Engineer: The target is a BLUF domain-containing protein from an unclassified Bermanella, possibly just one domain of it: MHLYMYTSDYTGDISDIPQDFSHILVKARLHNPTQGITGVLFFDNGKFIQVLEGEKEKLDELVAMIKKDHRHTNFKEVFNLPIQKQELAEWNMRAFNFSSETSKNWDLLDQLRDAYLDNFKISSVQIITWLKRFIEDYDRFKRLEQ

The starting design is an 82-residue minibinder: DESKIVLVILKIMAFFSTKFVKKLKSSGGLSSSKREEMLKYLPDRVTDFVSDLQKNNDGEGKKRLDKVKKVMTKILKDELLN

How does it sit?

Analyst: All structures and binding effects here come from calculation, not experiment. Binder helix 1 lays hydrophobic side chains against target Phe42, Phe98 and Phe134, while its Lys11 forms a salt bridge with target Asp44. Helix 2 covers target Trp130, Asp137 and Phe141, and helix 3 meets target Leu108, Leu112 and Tyr116. This is our initial baseline.

Engineer: What do the binder replacements Val6Ala, Leu7Ile and Asn56Gln do?

Analyst: They are predicted to be neutral, so the baseline stays. In helix 1, Ala6 trades target Leu117 for Phe120, while Ile7 picks up Leu117. In helix 2, Gln56 retains an amide and its hydrogen bond to target Gln126.

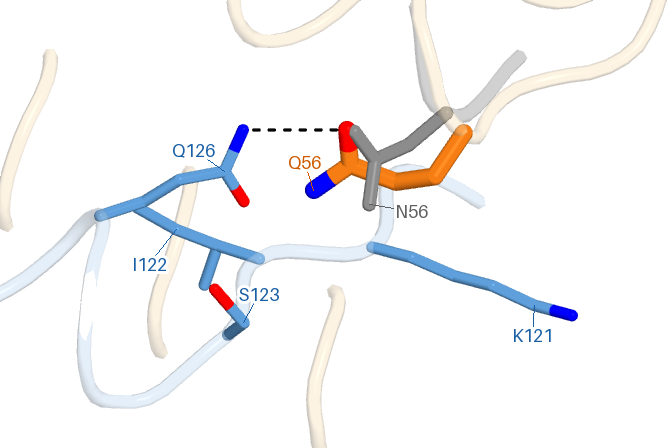
Asn56Gln near target Lys121 and Gln126, with the old side chain gray, the new one orange and target residues blue. In every panel, a dashed line is a polar contact in that particular model; the discussion ignores those that don't recur across predictions.

Engineer: And Leu7Pro, Phe20Leu and Leu53Tyr?

Analyst: The calculation strongly disfavors them. The original residues touch target Arg113, Phe141 and Ile122, respectively, but the variant cannot be placed reliably. Proline lacks the backbone hydrogen a helix needs and may disrupt helix 1, though its effect isn't isolated.

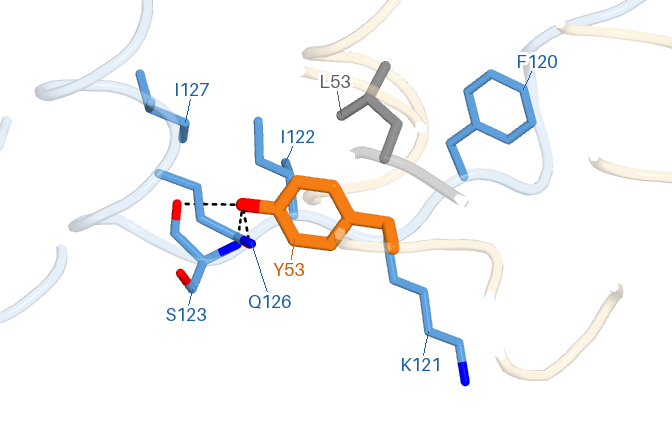
Leu53Tyr with target Phe120, Ile122 and Gln126.

Engineer: What about Ile5Ala with Ile12Leu?

Analyst: The modelled interface improves, and this becomes the baseline. In helix 1, the small Ala5 gives up target Met5 and Val78 but keeps Ile127. Leu12 leaves target Phe42 and adds Phe96 and Ile135. Leucine's shape may suit that hydrophobic patch better, but either replacement could be responsible.

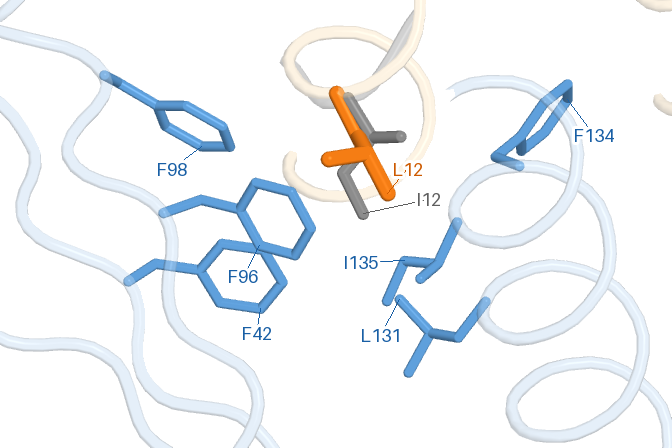
Ile12Leu among target Phe96, Phe98, Phe134 and Ile135.

Engineer: How do Lys11Val and Phe16Leu fare?

Analyst: They are predicted to impair binding and are dropped. Valine cannot keep Lys11's salt bridges to target Asp44 and Asp110. Leu16 moves from the patch around target Phe134 to Phe42 and Phe98, and the binder repositions. Lost charge pairing and lost aromatic bulk may both contribute.

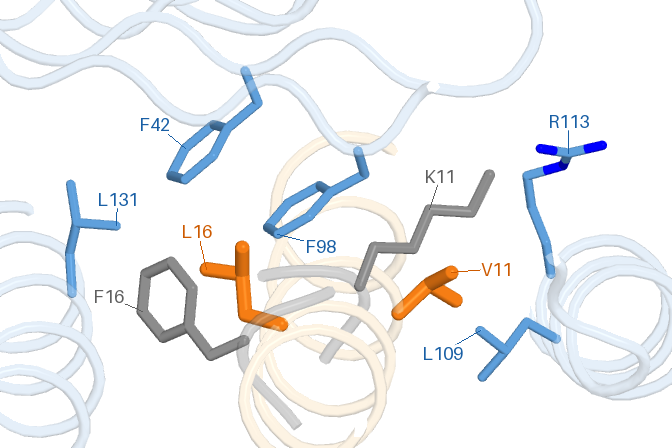
Lys11Val and Phe16Leu near target Phe42, Phe98 and Leu109, with the old binder laid onto the new pose.

Engineer: Take Phe15Lys, Phe16His and Arg64Ser.

Analyst: This variant is disfavored by the calculation. Lys15 pairs with target Asp44 but gives up Phe96 and Phe98, and His16 loses target Phe96 and Ile135. In helix 3, Ser64 hydrogen-bonds to target Asn119 instead of the Asp118 backbone. Polar side chains at 15 and 16 probably cover the aromatic surface less well.

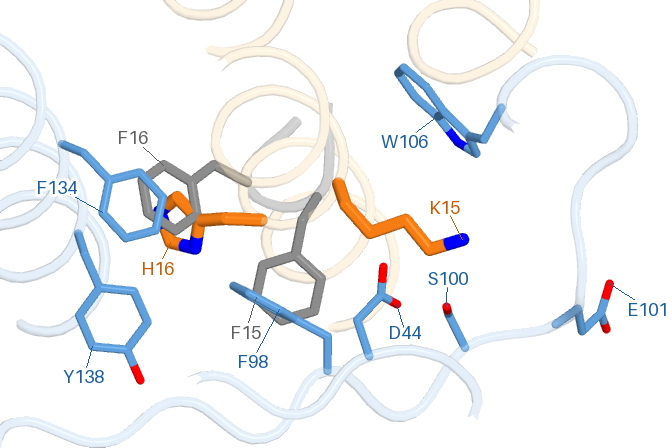
Phe15Lys and Phe16His with target Asp44, Phe98, Trp106 and Phe134.

Engineer: What happens with Asp1Glu and Val71Pro?

Analyst: The modelled interface deteriorates. Position 1 has little contact to lose, whereas Val71 rests on target Leu108 and Leu112 and proline has no lasting partner. The binder also shifts, plausibly because proline distorts helix 3.

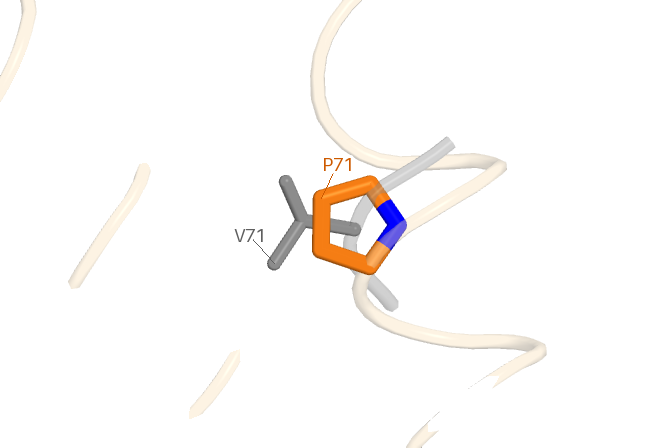
Val71Pro, with the old binder laid onto the new pose.

Engineer: And Ala14Val with Lys19Arg?

Analyst: The pair is predicted to be beneficial and joins the baseline. Both lie in helix 1. The larger Val14 keeps target Trp106 and reaches Leu109, while Arg19 makes a salt bridge with target Glu101, which lysine only touches. Fuller packing, charge pairing or both could explain the gain.

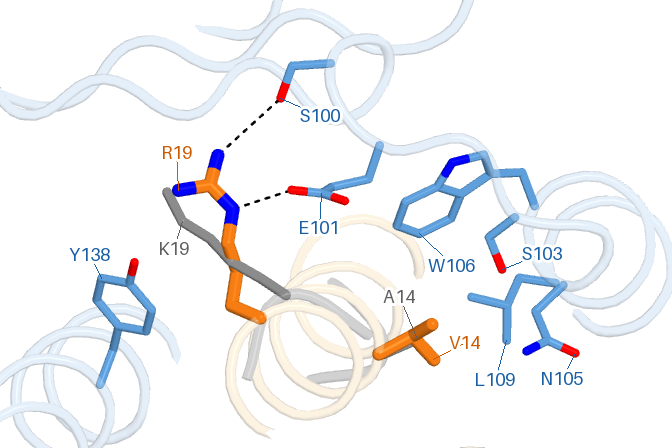
Lys19Arg and Ala14Val beside target Glu101, Trp106 and Leu109.

Engineer: What about Lys11Ser and Tyr41His?

Analyst: They are predicted to be deleterious. The short Ser11 loses the salt bridges to target Asp44 and Asp110 and only grazes Trp106 and Leu109. In helix 2, His41 keeps a hydrogen bond to target Asp137 but not to Arg140.

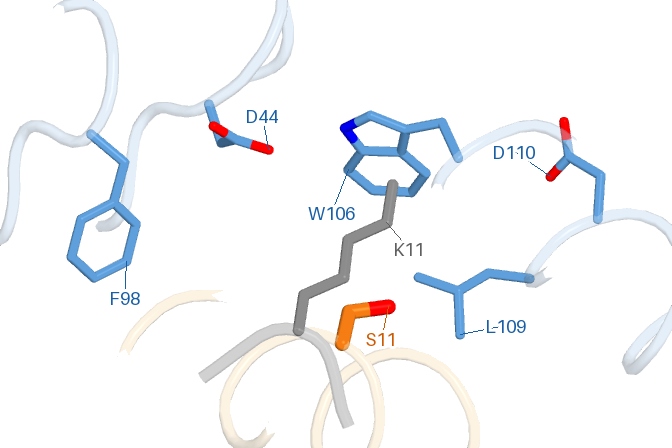
Lys11Ser with target Asp44, Trp106, Leu109 and Asp110.

Engineer: And Lys11Ser with Met38Ile instead?

Analyst: That is predicted to impair binding greatly. Ser11 retains only target Trp106, while Ile38 in helix 2 keeps target Phe141 and adds Leu144. Both serine variants suggest that losing lysine's charge and packing together is costly, but the contacts don't clearly explain the larger drop here.

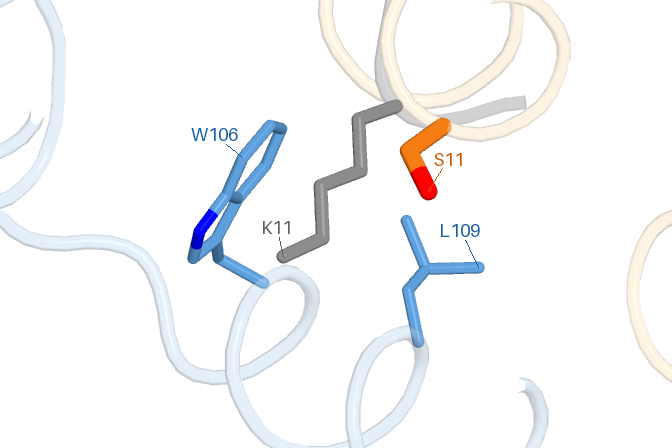
Lys11Ser near target Trp106 and Leu109, with the old binder laid onto the new pose.

Engineer: How about Asp1Ser, Tyr41His and Glu79Gln?

Analyst: The prediction is neutral, and they aren't kept. Ser1 loses a salt bridge to target Arg113, His41 loses hydrogen bonds to target Asp137 and Arg140, and Gln79 in helix 3 loses its bond to target Asn105. These links may be worth little, or offset by new packing such as binder Phe20 against target Tyr138.

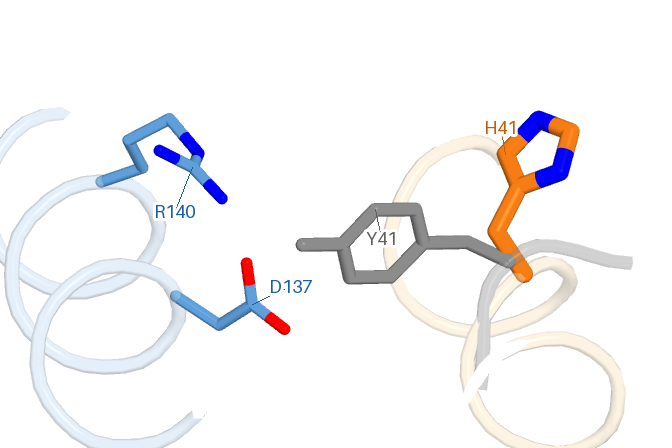
Tyr41His with target Asp137 and Arg140.

Engineer: What of Ile9Phe, Phe15Lys and Tyr41His?

Analyst: The calculation disfavors them. Phe9 trades target Leu131 for Ile122 and Ile127. Lys15 again pairs with target Asp44 and loses Phe96, while His41 preserves tyrosine's hydrogen bonds. A salt bridge seems a poor exchange for the ring at 15, although that replacement never appears alone.

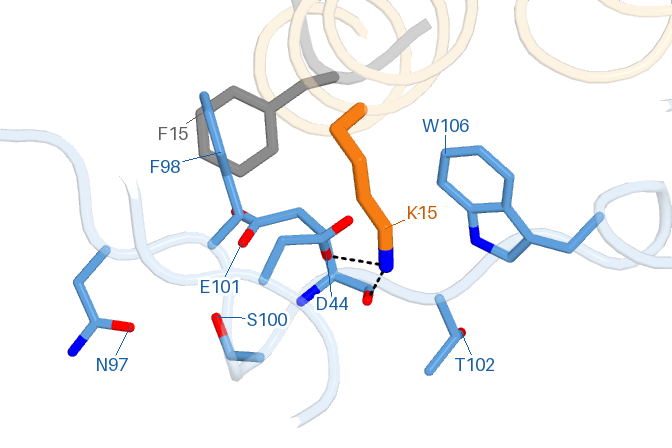
Phe15Lys among target Asp44, Phe98, Glu101 and Trp106.

Engineer: And Leu30Ile with Leu53Phe?

Analyst: The modelled interface deteriorates. Loop position 30 is essentially clear of the target either way. In helix 2, Phe53 keeps target Ile122 but leaves Phe120 for Gln126 and Trp130. Binder Val6 also loses target Phe120, so the larger ring may disturb local packing.

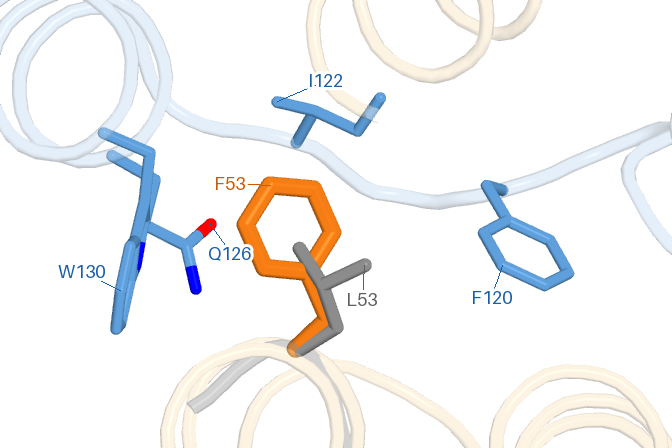
Leu53Phe with target Phe120, Ile122, Gln126 and Trp130.

Engineer: What do Val8Phe and Phe49Leu do?

Analyst: They are predicted to impair binding. Phe8 in helix 1 adds target Met5 to Phe42 and Ile49, while Leu49 in helix 2 keeps target Trp130 but loses Phe134. Crowding at 8 or thinner packing at 49 could be responsible.

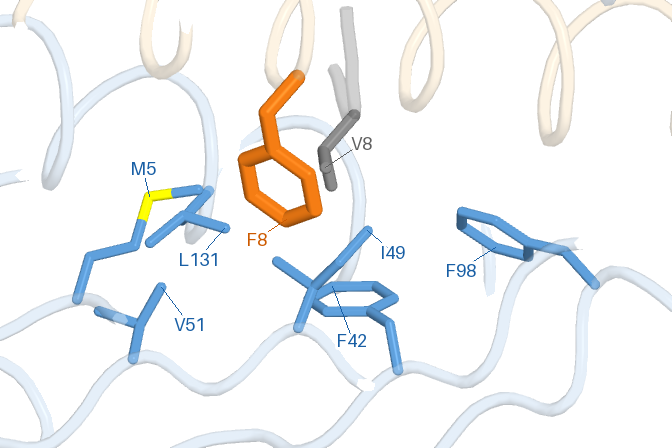
Val8Phe near target Met5, Phe42 and Ile49.

Engineer: Consider Lys4Arg and Leu30Ala.

Analyst: The calculation is indifferent, so the baseline stands. Arg4 in helix 1 gains a salt bridge with target Asp44 but lies near the positive Lys47 and Arg113, so attraction and repulsion may cancel. Ala30 gives up only a glancing contact with target Gln146.

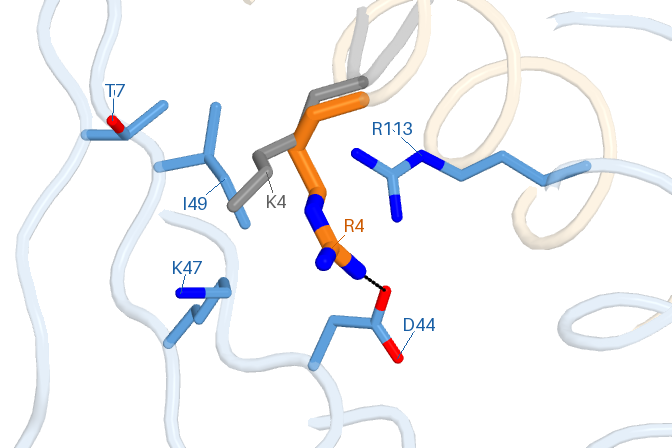
Lys4Arg among target Asp44, Lys47 and Arg113.

Engineer: And Lys11Ile, Leu24Met and Arg45Tyr?

Analyst: Together they are predicted to be neutral and aren't carried forward. Ile11 loses the salt bridges but still lies against target Trp106 and Leu109. Met24 in helix 1 reaches target Phe141. Tyr45 in helix 2 adds target Trp130 and replaces a salt bridge to Asp137 with a hydrogen bond. Binder Lys11 is therefore replaceable in this combination, perhaps because packing compensates.

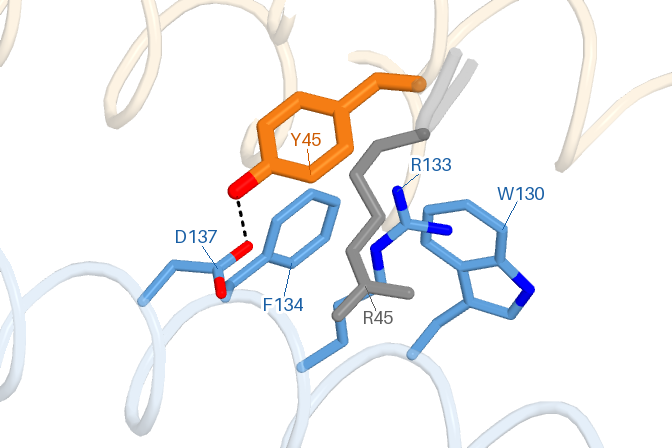
Arg45Tyr with target Trp130, Arg133, Phe134 and Asp137.

Engineer: What about Asp1Glu and Leu7Met?

Analyst: Predicted binding is about the same, leaving the baseline in place. Glu1 switches its salt bridge from target Arg113 to Lys76. Met7, hydrophobic like leucine, keeps the same target partners, Leu109 and Arg113.

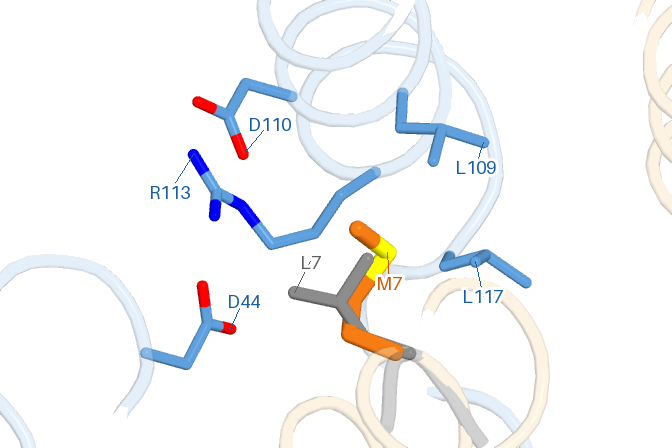
Leu7Met near target Leu109, Arg113 and Leu117.

Engineer: How do Leu12Phe, Lys34Glu and Leu42Phe fare?

Analyst: They are predicted to improve binding and enter the baseline. Phe12 keeps target Phe96, Phe98 and Ile135 and adds Phe134 and Tyr138. In helix 2, binder Glu34 and Phe42 have no persistent target partner. A ring filling the aromatic patch is the likeliest explanation, though indirect effects of the other replacements remain possible.

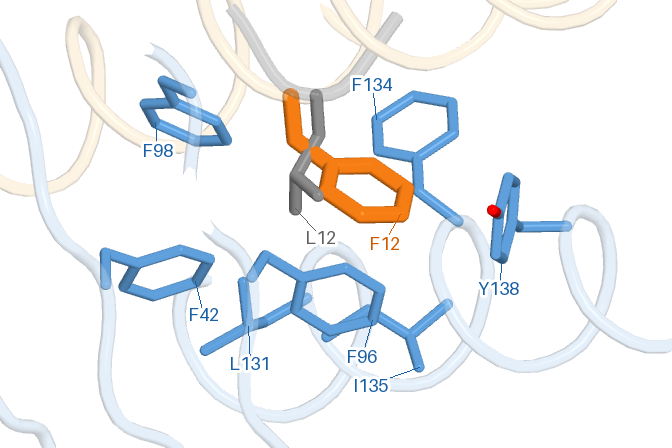
Leu12Phe among target Phe96, Phe98, Phe134, Ile135 and Tyr138.

Engineer: And Asp52Ser with Lys67Leu?

Analyst: The modelled interface deteriorates sharply. In helix 2, Ser52 loses a hydrogen bond to target Gln126, though its backbone bond there and its bond to Trp130 persist. Leu67 in helix 3 still meets target Tyr116. The thinner polar network may matter, but these contacts hardly explain so large a drop.

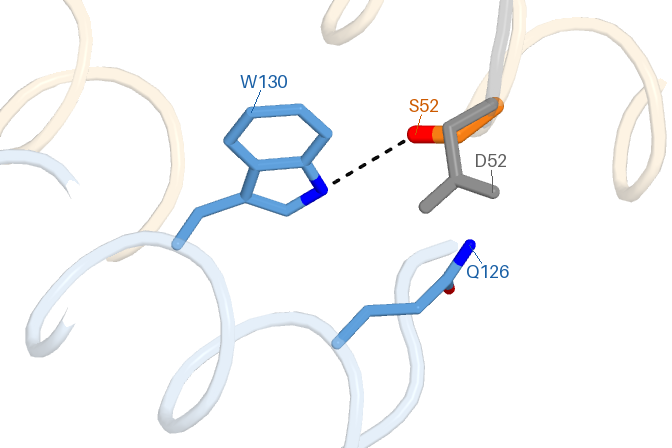
Asp52Ser beside target Gln126 and Trp130.

Engineer: Which design comes out best overall?

Analyst: The one carrying Ile5Ala, Ile12Phe by way of leucine, Ala14Val, Lys19Arg, Lys34Glu and Leu42Phe. The calculation strongly favors it over the start, and its interface is confidently predicted.

Its sequence is: DESKAVLVILKFMVFFSTRFVKKLKSSGGLSSSEREEMLKYFPDRVTDFVSDLQKNNDGEGKKRLDKVKKVMTKILKDELLN

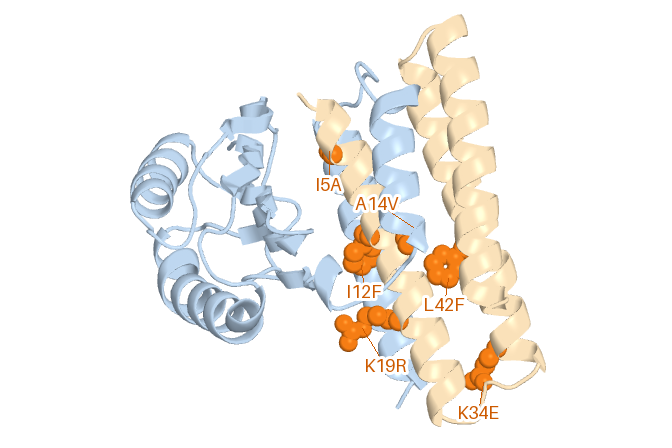
The final complex, with the target pale blue, the binder pale orange and side chains that differ from the start as orange spheres.

Engineer: So what does this target want from a binder?

Analyst: The predictions favor a hydrophobic face on helix 1, with phenylalanines at 12, 15 and 16 against the aromatic surface around target Phe96, Phe98, Phe134 and Tyr138. Smaller side chains accompany them: alanine at 5, valine at 8, isoleucine at 9, and valine at 14 against target Trp106 and Leu109. Long, positive side chains suit the neighboring acids, with Lys11 meeting target Asp44 and Asp110, and Arg19 meeting target Glu101.

On helix 2, the favored design keeps Phe49 on target Trp130, Asp52 bonded to target Gln126 and Trp130, and Leu53 on target Ile122. On helix 3, Val71 covers target Leu108 and Leu112. Binder positions 1 and 4 appear more tolerant.

The predictions disfavor variants with proline in a helix, serine at 11 or 52, valine at 11, polar residues at 15 and 16, or phenylalanine at 8 or 53. Because every variant combines replacements, each of these single-position preferences remains an inference.